The binder, a nanobody, covered a mostly helical surface on its target, a phosphoserine phosphatase RsbU N-terminal domain-containing protein from Nocardioides. Leucines, valines and alanines lay there alongside charged arginines and glutamates. All structures and binding effects described here were computed rather than measured, and could be mistaken.

Target sequence: MAGDVTDPLERFRLDYAPLLLRHLARRDESGLQAAYQLGRRAMQESVGLLDVVRVHNDLFLEVLATVRHLDEVLDLTETASTLLIDLVASFEVAQRGFMDARRGAQPE

Starting binder: QVQLQESGGGLVQPGSSLRLSCAASGFLLILFVMHWVRQAPGKGPEWVSSIDSYKGITNYATSVKGRFSISRDNPSKTLYLQMNSLRPEDSAVYYCAARLPGPSPDRSLDFDYRGQGTQVTVSS

Here is the predicted structure of the unmutated complex.
């Protein structure tokens, strides 16, 4: 089922891969908002947090497999983590909103 | 400093094979869509082949499909074009080129990096 763009997880993978690779090449903040918005879309389409993290890790490991020098590994890891943080931040914001709504609806 | 340097061109007879190499420095091949483009005298540039950045999916122009094979060695930062069953119409300067991946890039021949080219001449 690889390449099925009607599957939300496959759609996320196809959209996230170029963001990660471009972010690793540019090493700037230009992709961070796009990653955050993509995480929000994935969550709205019922793609789980563990699935998006697995996609990130699978992609990043393929990049690392091509690297020969330790200092390059460290640089790439730092750069990748900034994008991952913004990707998963969208899930944290939504989870807090859900928890706040539940507290407000419960009689206590 | 980013550089792309092609090599492996030459003068060969029809039906021969050649393997072109492209050495990259200053970047990782896996992050880019890598291309081979050729330009014959008096003609515009013609896209030949590509290998995608992530999965390494290959694509070929119909004029070379089945005869040419693109490949890469990401750790050594080298792109290859194996050219078999060469014909006189394959004579051209061959360039390797790189483009950053992005949403729906235009099929233009506008690349982020391009080499100086290597001459391939196929004549009887």
């Amino acid at each position: 089922m690889a390449g099925d763009v009607t599957d939300p997880l496959e759609r996320f993978r196809l959209d996230y891969a170029p963001l990660l690779l471009r972010h690793l090449a540019r090493r700037d903040e230009s992709g961070l908002q796009a990653a955050y918005q993509l995480g929000r879309r994935a969550m709205q389409e019922s793609v789980g947090l563990l699935d998006v993290v697995r996609v990130h890790n699978d992609l990043f490991l393929e990049v690392l497999a091509t690297v020969r020098h330790l200092d390059e590994v460290l640089d790439l890891t730092e750069t990748a983590s900034t994008l991952l943080i913004d990707l998963v931040a969208s899930f944290e914001v939504a989870q807090r909103g859900f928890m706040d709504a539940r507290r407000g609806a419960q009689p206590e | 400093q980013v550089q792309l340097q092609e090599s492996g061109g030459g003068l060969v007879q029809p039906g021969s094979s050649l393997r072109l190499s492209c050495a990259a420095s200053g970047f990782l091949l896996i992050l880019f869509v890598m291309h081979w483009v050729r330009q014959a005298p008096g003609k515009g540039p013609e896209w030949v082949s590509s290998i995608d950045s992530y999965k390494g999916i290959t694509n070929y122009a119909t004029s070379v499909k089945g005869r040419f094979s693109i490949s890469r060695d990401n750790p050594s930062k080298t792109l290859y074009l194996q050219m078999n069953s060469l014909r006189p119409e394959d004579s051209a300067v061959y360039y390797c080129a790189a483009r950053l991946p992005g949403p729906s890039p235009d099929r233009s021949l506008d690349f982020d990096y391009r080499g100086q080219g290597t001459q391939v001449t196929v004549s009887s």

Numbering runs sequentially along each chain, without an antibody scheme. In the binder's CDR1 loop, L28 rested against target V67 and L76, I30 against target E62, V63 and T66, and L31 against target L21, L24, A25 and V63. Binder F32 also touched target A25. In CDR2, Y54 met target L59 and E62.

In CDR3, L100 lay against target R26, while P101 touched target P18 and L21 and made a backbone hydrogen bond to R22. From the framework, N74 reached target T66 and the backbone of P75 hydrogen-bonded to target R68. This binder was the first working design, meaning the best so far, from which each variant was made and against which it was judged.

## Variant 1: L100A

The binder bearing L100A, in CDR3, was predicted to perform like the working design. Alanine still touched target R26, and binder D112 gained a salt bridge to that arginine. The new charge pair may have offset the loss of leucine's bulk. The change was not kept.

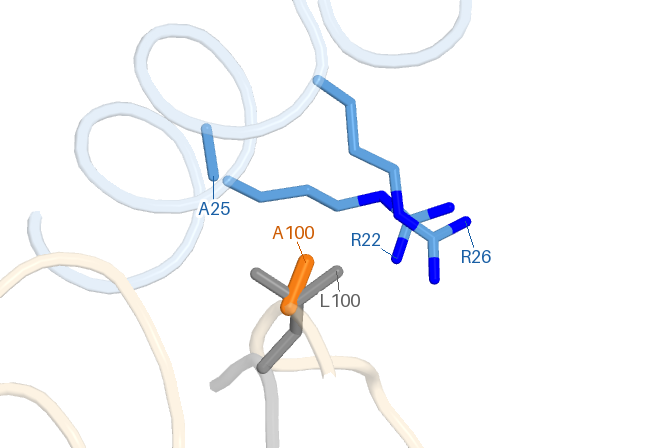
L100A, with the old side chain in gray, the new one in orange, and target R22, A25 and R26 in blue. Throughout, dashed lines are the polar contacts of just the one model drawn; the discussion ignores those that don't recur across predictions.

## Variant 2: L28R and Y54F

The variant combining L28R in CDR1 with Y54F in CDR2 was expected to bind far less strongly. The original residues had touched target V67 and L76, and L59 and E62, respectively. The variant could not be placed reliably on the target, and this pairing alone could not show which change was responsible.

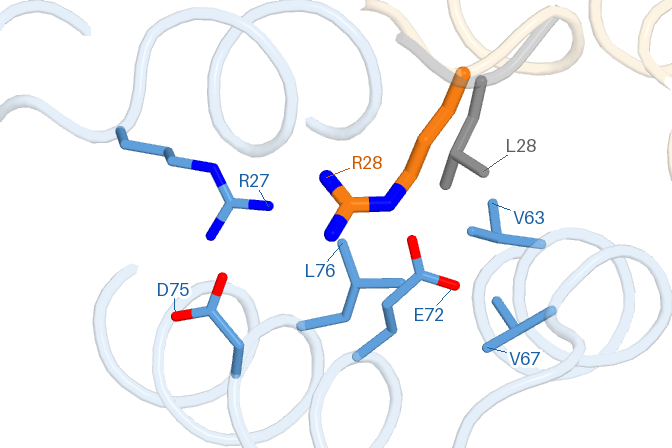
L28R, with target residues including V67, E72 and L76.

## Variant 3: L28R

With only L28R in place, predicted binding fell sharply, and again no dependable binding arrangement emerged. Arginine was therefore enough to cause a large loss. Its long, charged side chain probably suited the nonpolar surface of target V67 and L76 much less than leucine did.

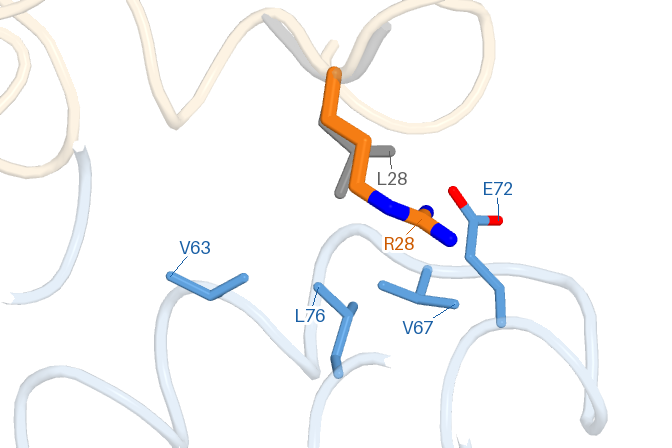
L28R, laid onto the earlier design's pose, beside target V63, V67, E72 and L76.

## Variant 4: Y54F

The binder bearing Y54F alone outperformed the working design in the predictions. Phenylalanine kept tyrosine's contacts with target L59 and E62 and added A17, L21 and V63. Elsewhere, binder L100 gained contact with target R22. Removing the hydroxyl probably let the ring settle among nonpolar residues without the cost of burying a polar group. Y54F was carried forward.

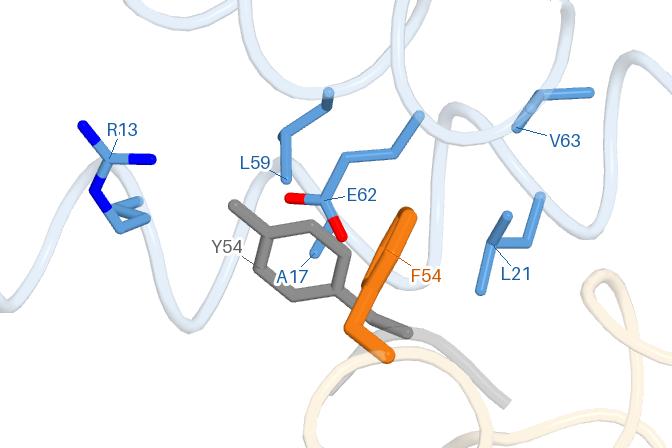
Y54F, with target residues including A17, L21, L59, E62 and V63.

## Variant 5: I30T

The I30T variant was expected to bind far less strongly. Isoleucine had lain across target E62, V63 and T66, whereas the threonine version had no trustworthy modelled position. Both residues branch close to the backbone, so the loss suggested that this CDR1 site needed isoleucine's size or nonpolar character as well.

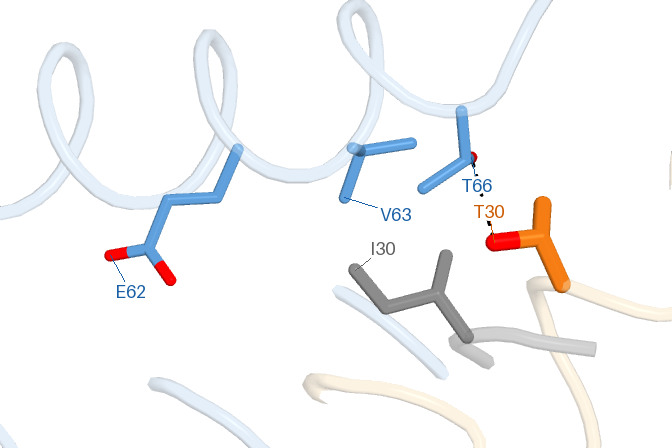
I30T beside target E62, V63 and T66.

## Variant 6: F54M

With F54M in place, computed binding stayed about level. Methionine retained target L21, L59 and E62 but gave up A17 and V63. A flexible nonpolar chain could apparently stand in for the aromatic ring. The working design kept F54.

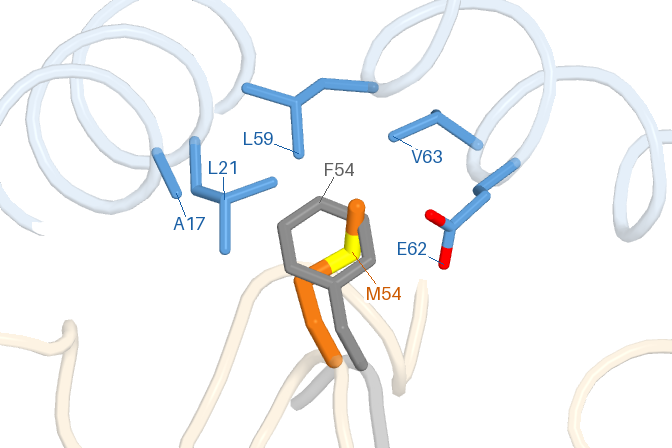
F54M among target A17, L21, L59, E62 and V63.

## Variant 7: L28D

The binder bearing L28D was predicted to underperform the working design by a wide margin. Leucine had rested on target V67, and the aspartate variant's placement was uncertain. A short, charged side chain is costly to strip of water and probably gained little against a valine.

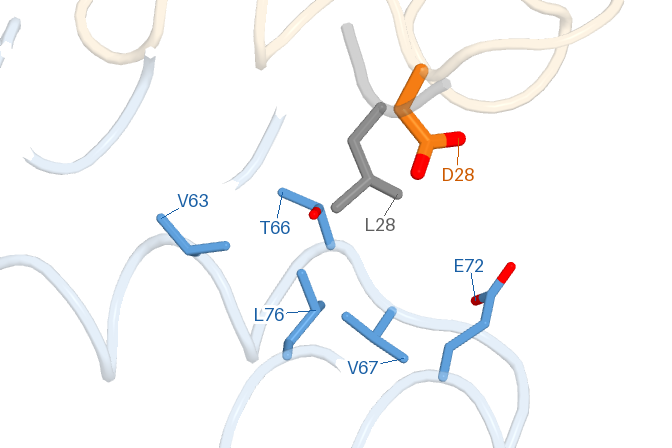
L28D, with target residues including T66, V67 and L76.

## Variant 8: F54R

The F54R variant was expected to bind less strongly. Arginine still touched target A17, L21 and L59, lost V63, and formed a salt bridge with E62. That bridge probably did not repay the cost of bringing a charge into largely nonpolar surroundings, where phenylalanine and methionine had both fared better.

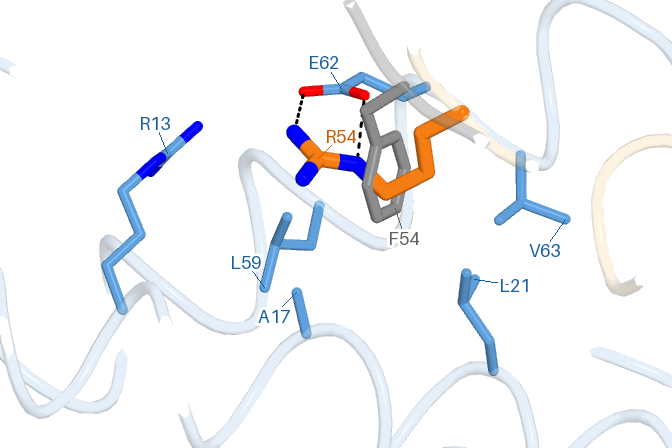
F54R, with target residues including A17, L21, L59 and E62.

## Variant 9: L28F and I30L

With L28F and I30L in place, predicted binding fell steeply. Binder L28 had touched target V67, and binder I30 had covered target E62, V63 and T66, but the new contacts could not be established. Both replacements were nonpolar, so shape or size seemed to matter at one or both CDR1 positions. Neither change was kept.

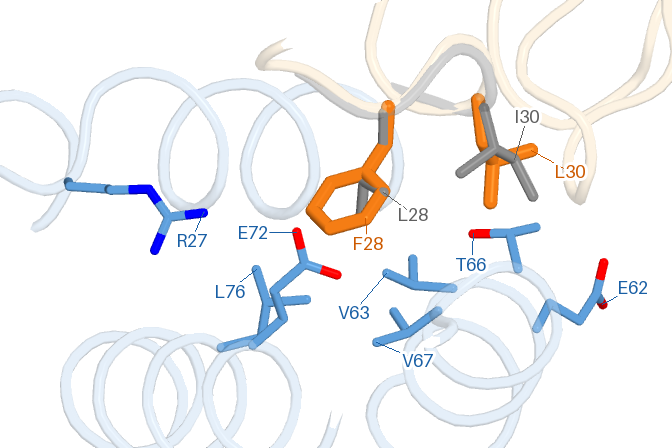
L28F and I30L, with target residues including E62, V63, T66, V67 and L76.

## Variant 10: L31D

The binder bearing L31D fell far short of the working design in the predictions. Leucine had linked target L21, L24 and A25 with V63, and the variant yielded no convincing complex. Aspartate probably removed that nonpolar packing while offering a charge that these residues could not satisfy.

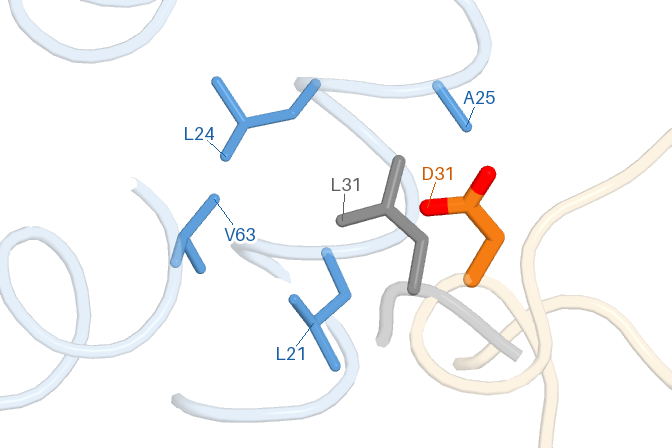
L31D among target L21, L24, A25 and V63.

## Variant 11: L100A and R107F

The variant with L100A and R107F, both in CDR3, was expected to bind about as strongly as the working design. Alanine preserved leucine's contact with target R22, and binder D112 again gained a salt bridge to target R26. Position 107 made no consistent contact as either arginine or phenylalanine. Neither change was carried forward.

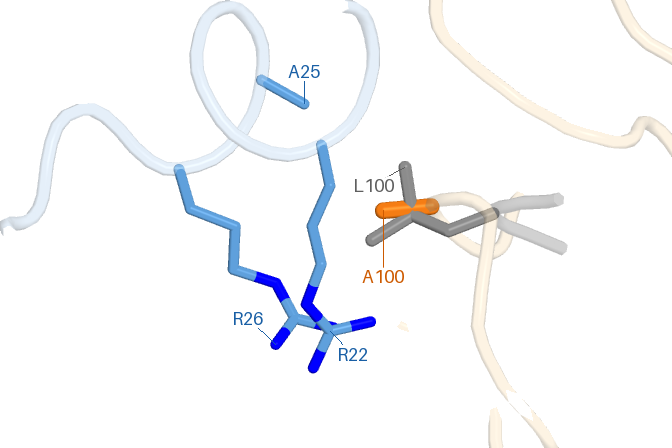
L100A beside target R22, A25 and R26.

## Variant 12: L28N

With L28N in place, computed binding dropped sharply. Leucine's contact with target V67 gave way to a complex too uncertain to interpret. Asparagine is neutral and not much smaller than leucine, which suggested that even an uncharged polar group was a poor match here.

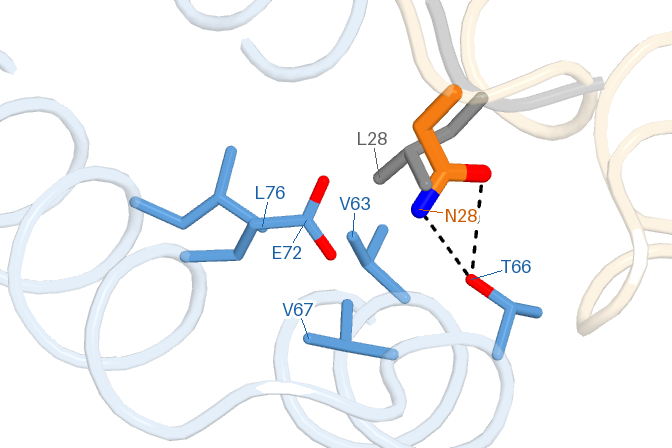
L28N, with target residues including T66, V67 and L76.

## Variant 13: F32I

The binder bearing F32I was predicted to perform far below the working design. Phenylalanine had only grazed target A25, yet the isoleucine variant could not be positioned with confidence. The contacts did not explain so large an effect. The ring may have supported the shape of CDR1.

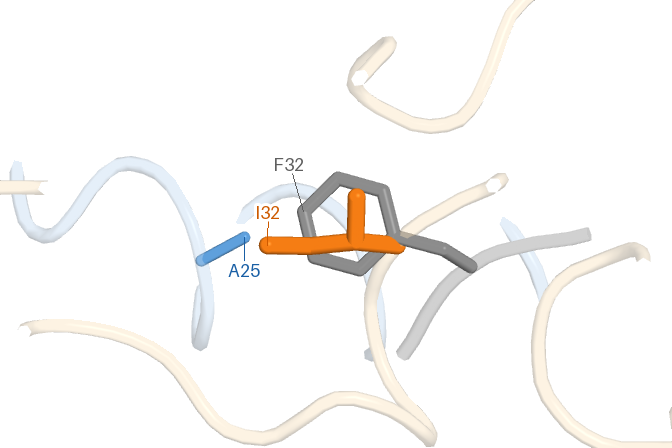
F32I beside target A25.

## Variant 14: K55G and S104E

The variant with K55G in CDR2 and S104E in CDR3 was expected to bind more strongly. Neither position touched the target consistently, before or after. Elsewhere, binder L100 gained target A25, binder F54 lost target A17 and V63, and binder N74 lost target T66.

These shifts did not account for the gain. Altered loop shape or a more negative overall charge might have contributed, but neither change could be credited alone. Both entered the working design.

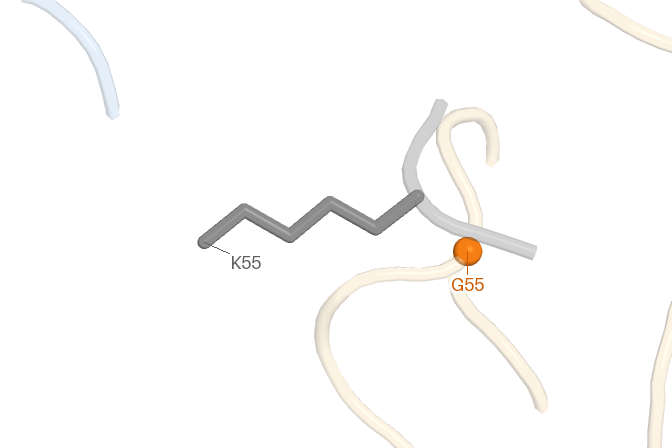
K55G, with no target residue near enough to be drawn.

## Variant 15: L28S

With L28S in place, predicted binding fell steeply. In the updated working design, leucine touched target V67, E72 and L76, while the serine variant had no reliable placement. A small, polar side chain probably could not cover the same surface.

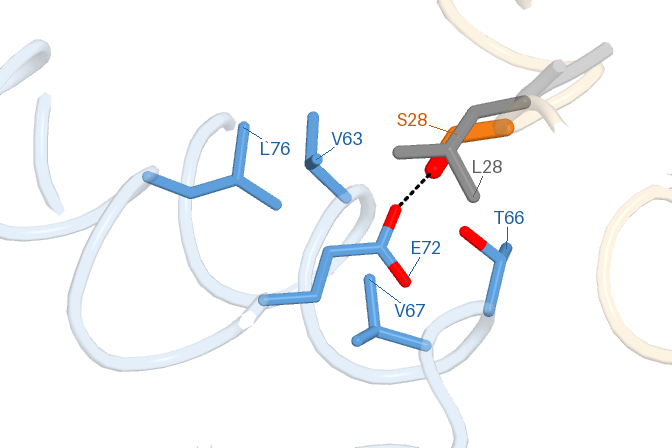
L28S, with target residues including V67, E72 and L76.

## Variant 16: L100A

The binder bearing L100A was predicted to outperform the working design. Leucine had touched target A25 and R26, whereas alanine touched R22 and R26. Binder F32 gained contact with target A25, binder P101 packed against target R22, and the backbone of binder P75 gained a hydrogen bond to target R68.

The smaller side chain may have let the surrounding loops sit more closely. L100A had made little difference in variants 1 and 11, so its benefit appeared to depend on the rest of the sequence. It was carried forward.

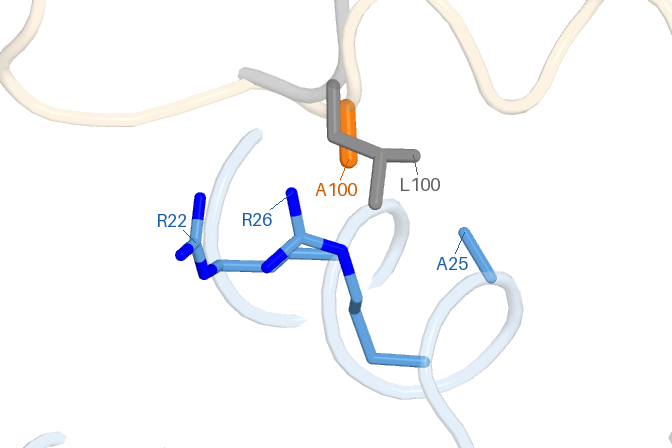
L100A near target R22, A25 and R26.

## Variant 17: L28V and L31N

The variant with L28V and L31N was expected to bind less strongly. Valine kept the contacts with target V67 and L76, while asparagine held target L24 and A25 but lost L21 and V63. Binder I30 also lost target E62, although binder N74 gained target T66 and binder K77 formed a salt bridge with target E72. Reduced nonpolar packing at position 31 was a plausible cause, but neither change was tested alone, and neither was kept.

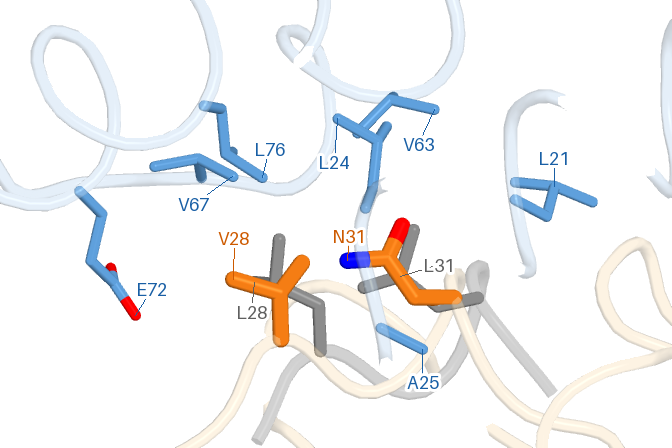
L31N and L28V, with target residues including L21, L24, A25, V63, V67 and L76.

## Variant 18: L28N

With L28N placed in the current working design, computed binding fell. Asparagine traded leucine's packing on target V67 and L76 for a hydrogen bond to T66, and binder L31 lost target L21. The loss was milder than in variant 12, but the hydrogen bond apparently could not replace the nonpolar contacts.

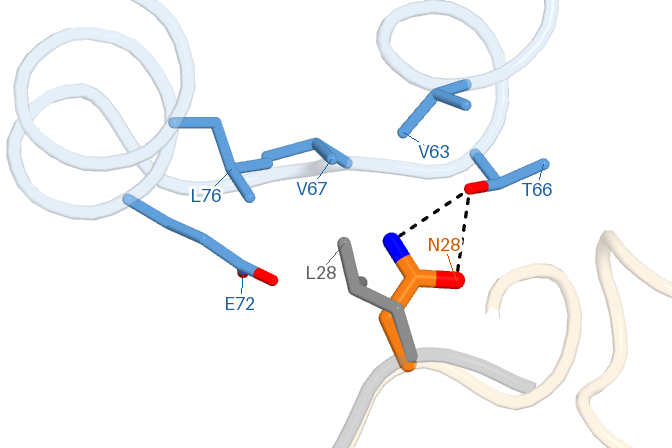
L28N near target V63, T66, V67, E72 and L76.

## Variant 19: P101L

The binder bearing P101L was predicted to underperform the working design by a large margin. Leucine kept the contacts with target P18 and L21 and the backbone hydrogen bond to R22, losing only the packing against R22. That difference hardly explained the size of the drop. Proline restricts the backbone and may have held CDR3 in a favorable shape.

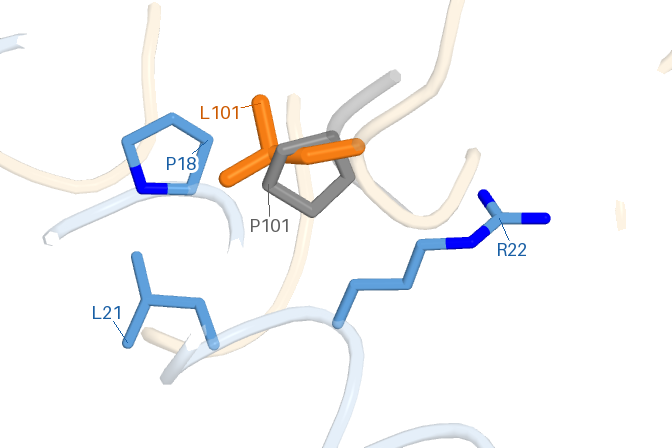
P101L beside target P18, L21 and R22.

## The final design and what the target favored

The best design overall was variant 16, which carried Y54F, K55G, L100A and S104E. Its predicted binding was far better than that of the starting binder, and its interface was modelled with confidence.

Final binder: QVQLQESGGGLVQPGSSLRLSCAASGFLLILFVMHWVRQAPGKGPEWVSSIDSFGGITNYATSVKGRFSISRDNPSKTLYLQMNSLRPEDSAVYYCAARAPGPEPDRSLDFDYRGQGTQVTVSS

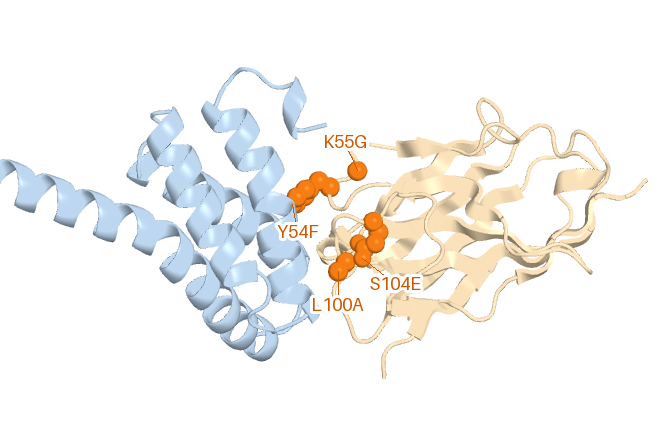
The whole final complex, with the target in pale blue, the binder in pale orange, and side chains that differ from the start as orange spheres.

The predictions favored a closely fitted, nonpolar CDR1: L28 on target V67 and L76, I30 across target E62, V63 and T66, L31 among target L21, L24, A25 and V63, and F32 beside target A25. Every variant that put a polar or charged residue at binder position 28, 30 or 31 fared worse. So did F32I and the L28F and I30L pair, suggesting that nonpolar character was not enough without the appropriate shape.

At binder position 54, facing target L21, L59 and E62, the predictions preferred phenylalanine or methionine to tyrosine or arginine. In CDR3 they favored proline at 101, against target P18, L21 and R22, and a small alanine at 100 once binder G55 and E104 were present. Polar links completed the modelled interface, from binder D112 to target R26 and from the backbones of binder P75 and P101 to target R68 and R22. The predictions favored such links alongside the nonpolar packing, and argued against giving up that packing for a new salt bridge or hydrogen bond.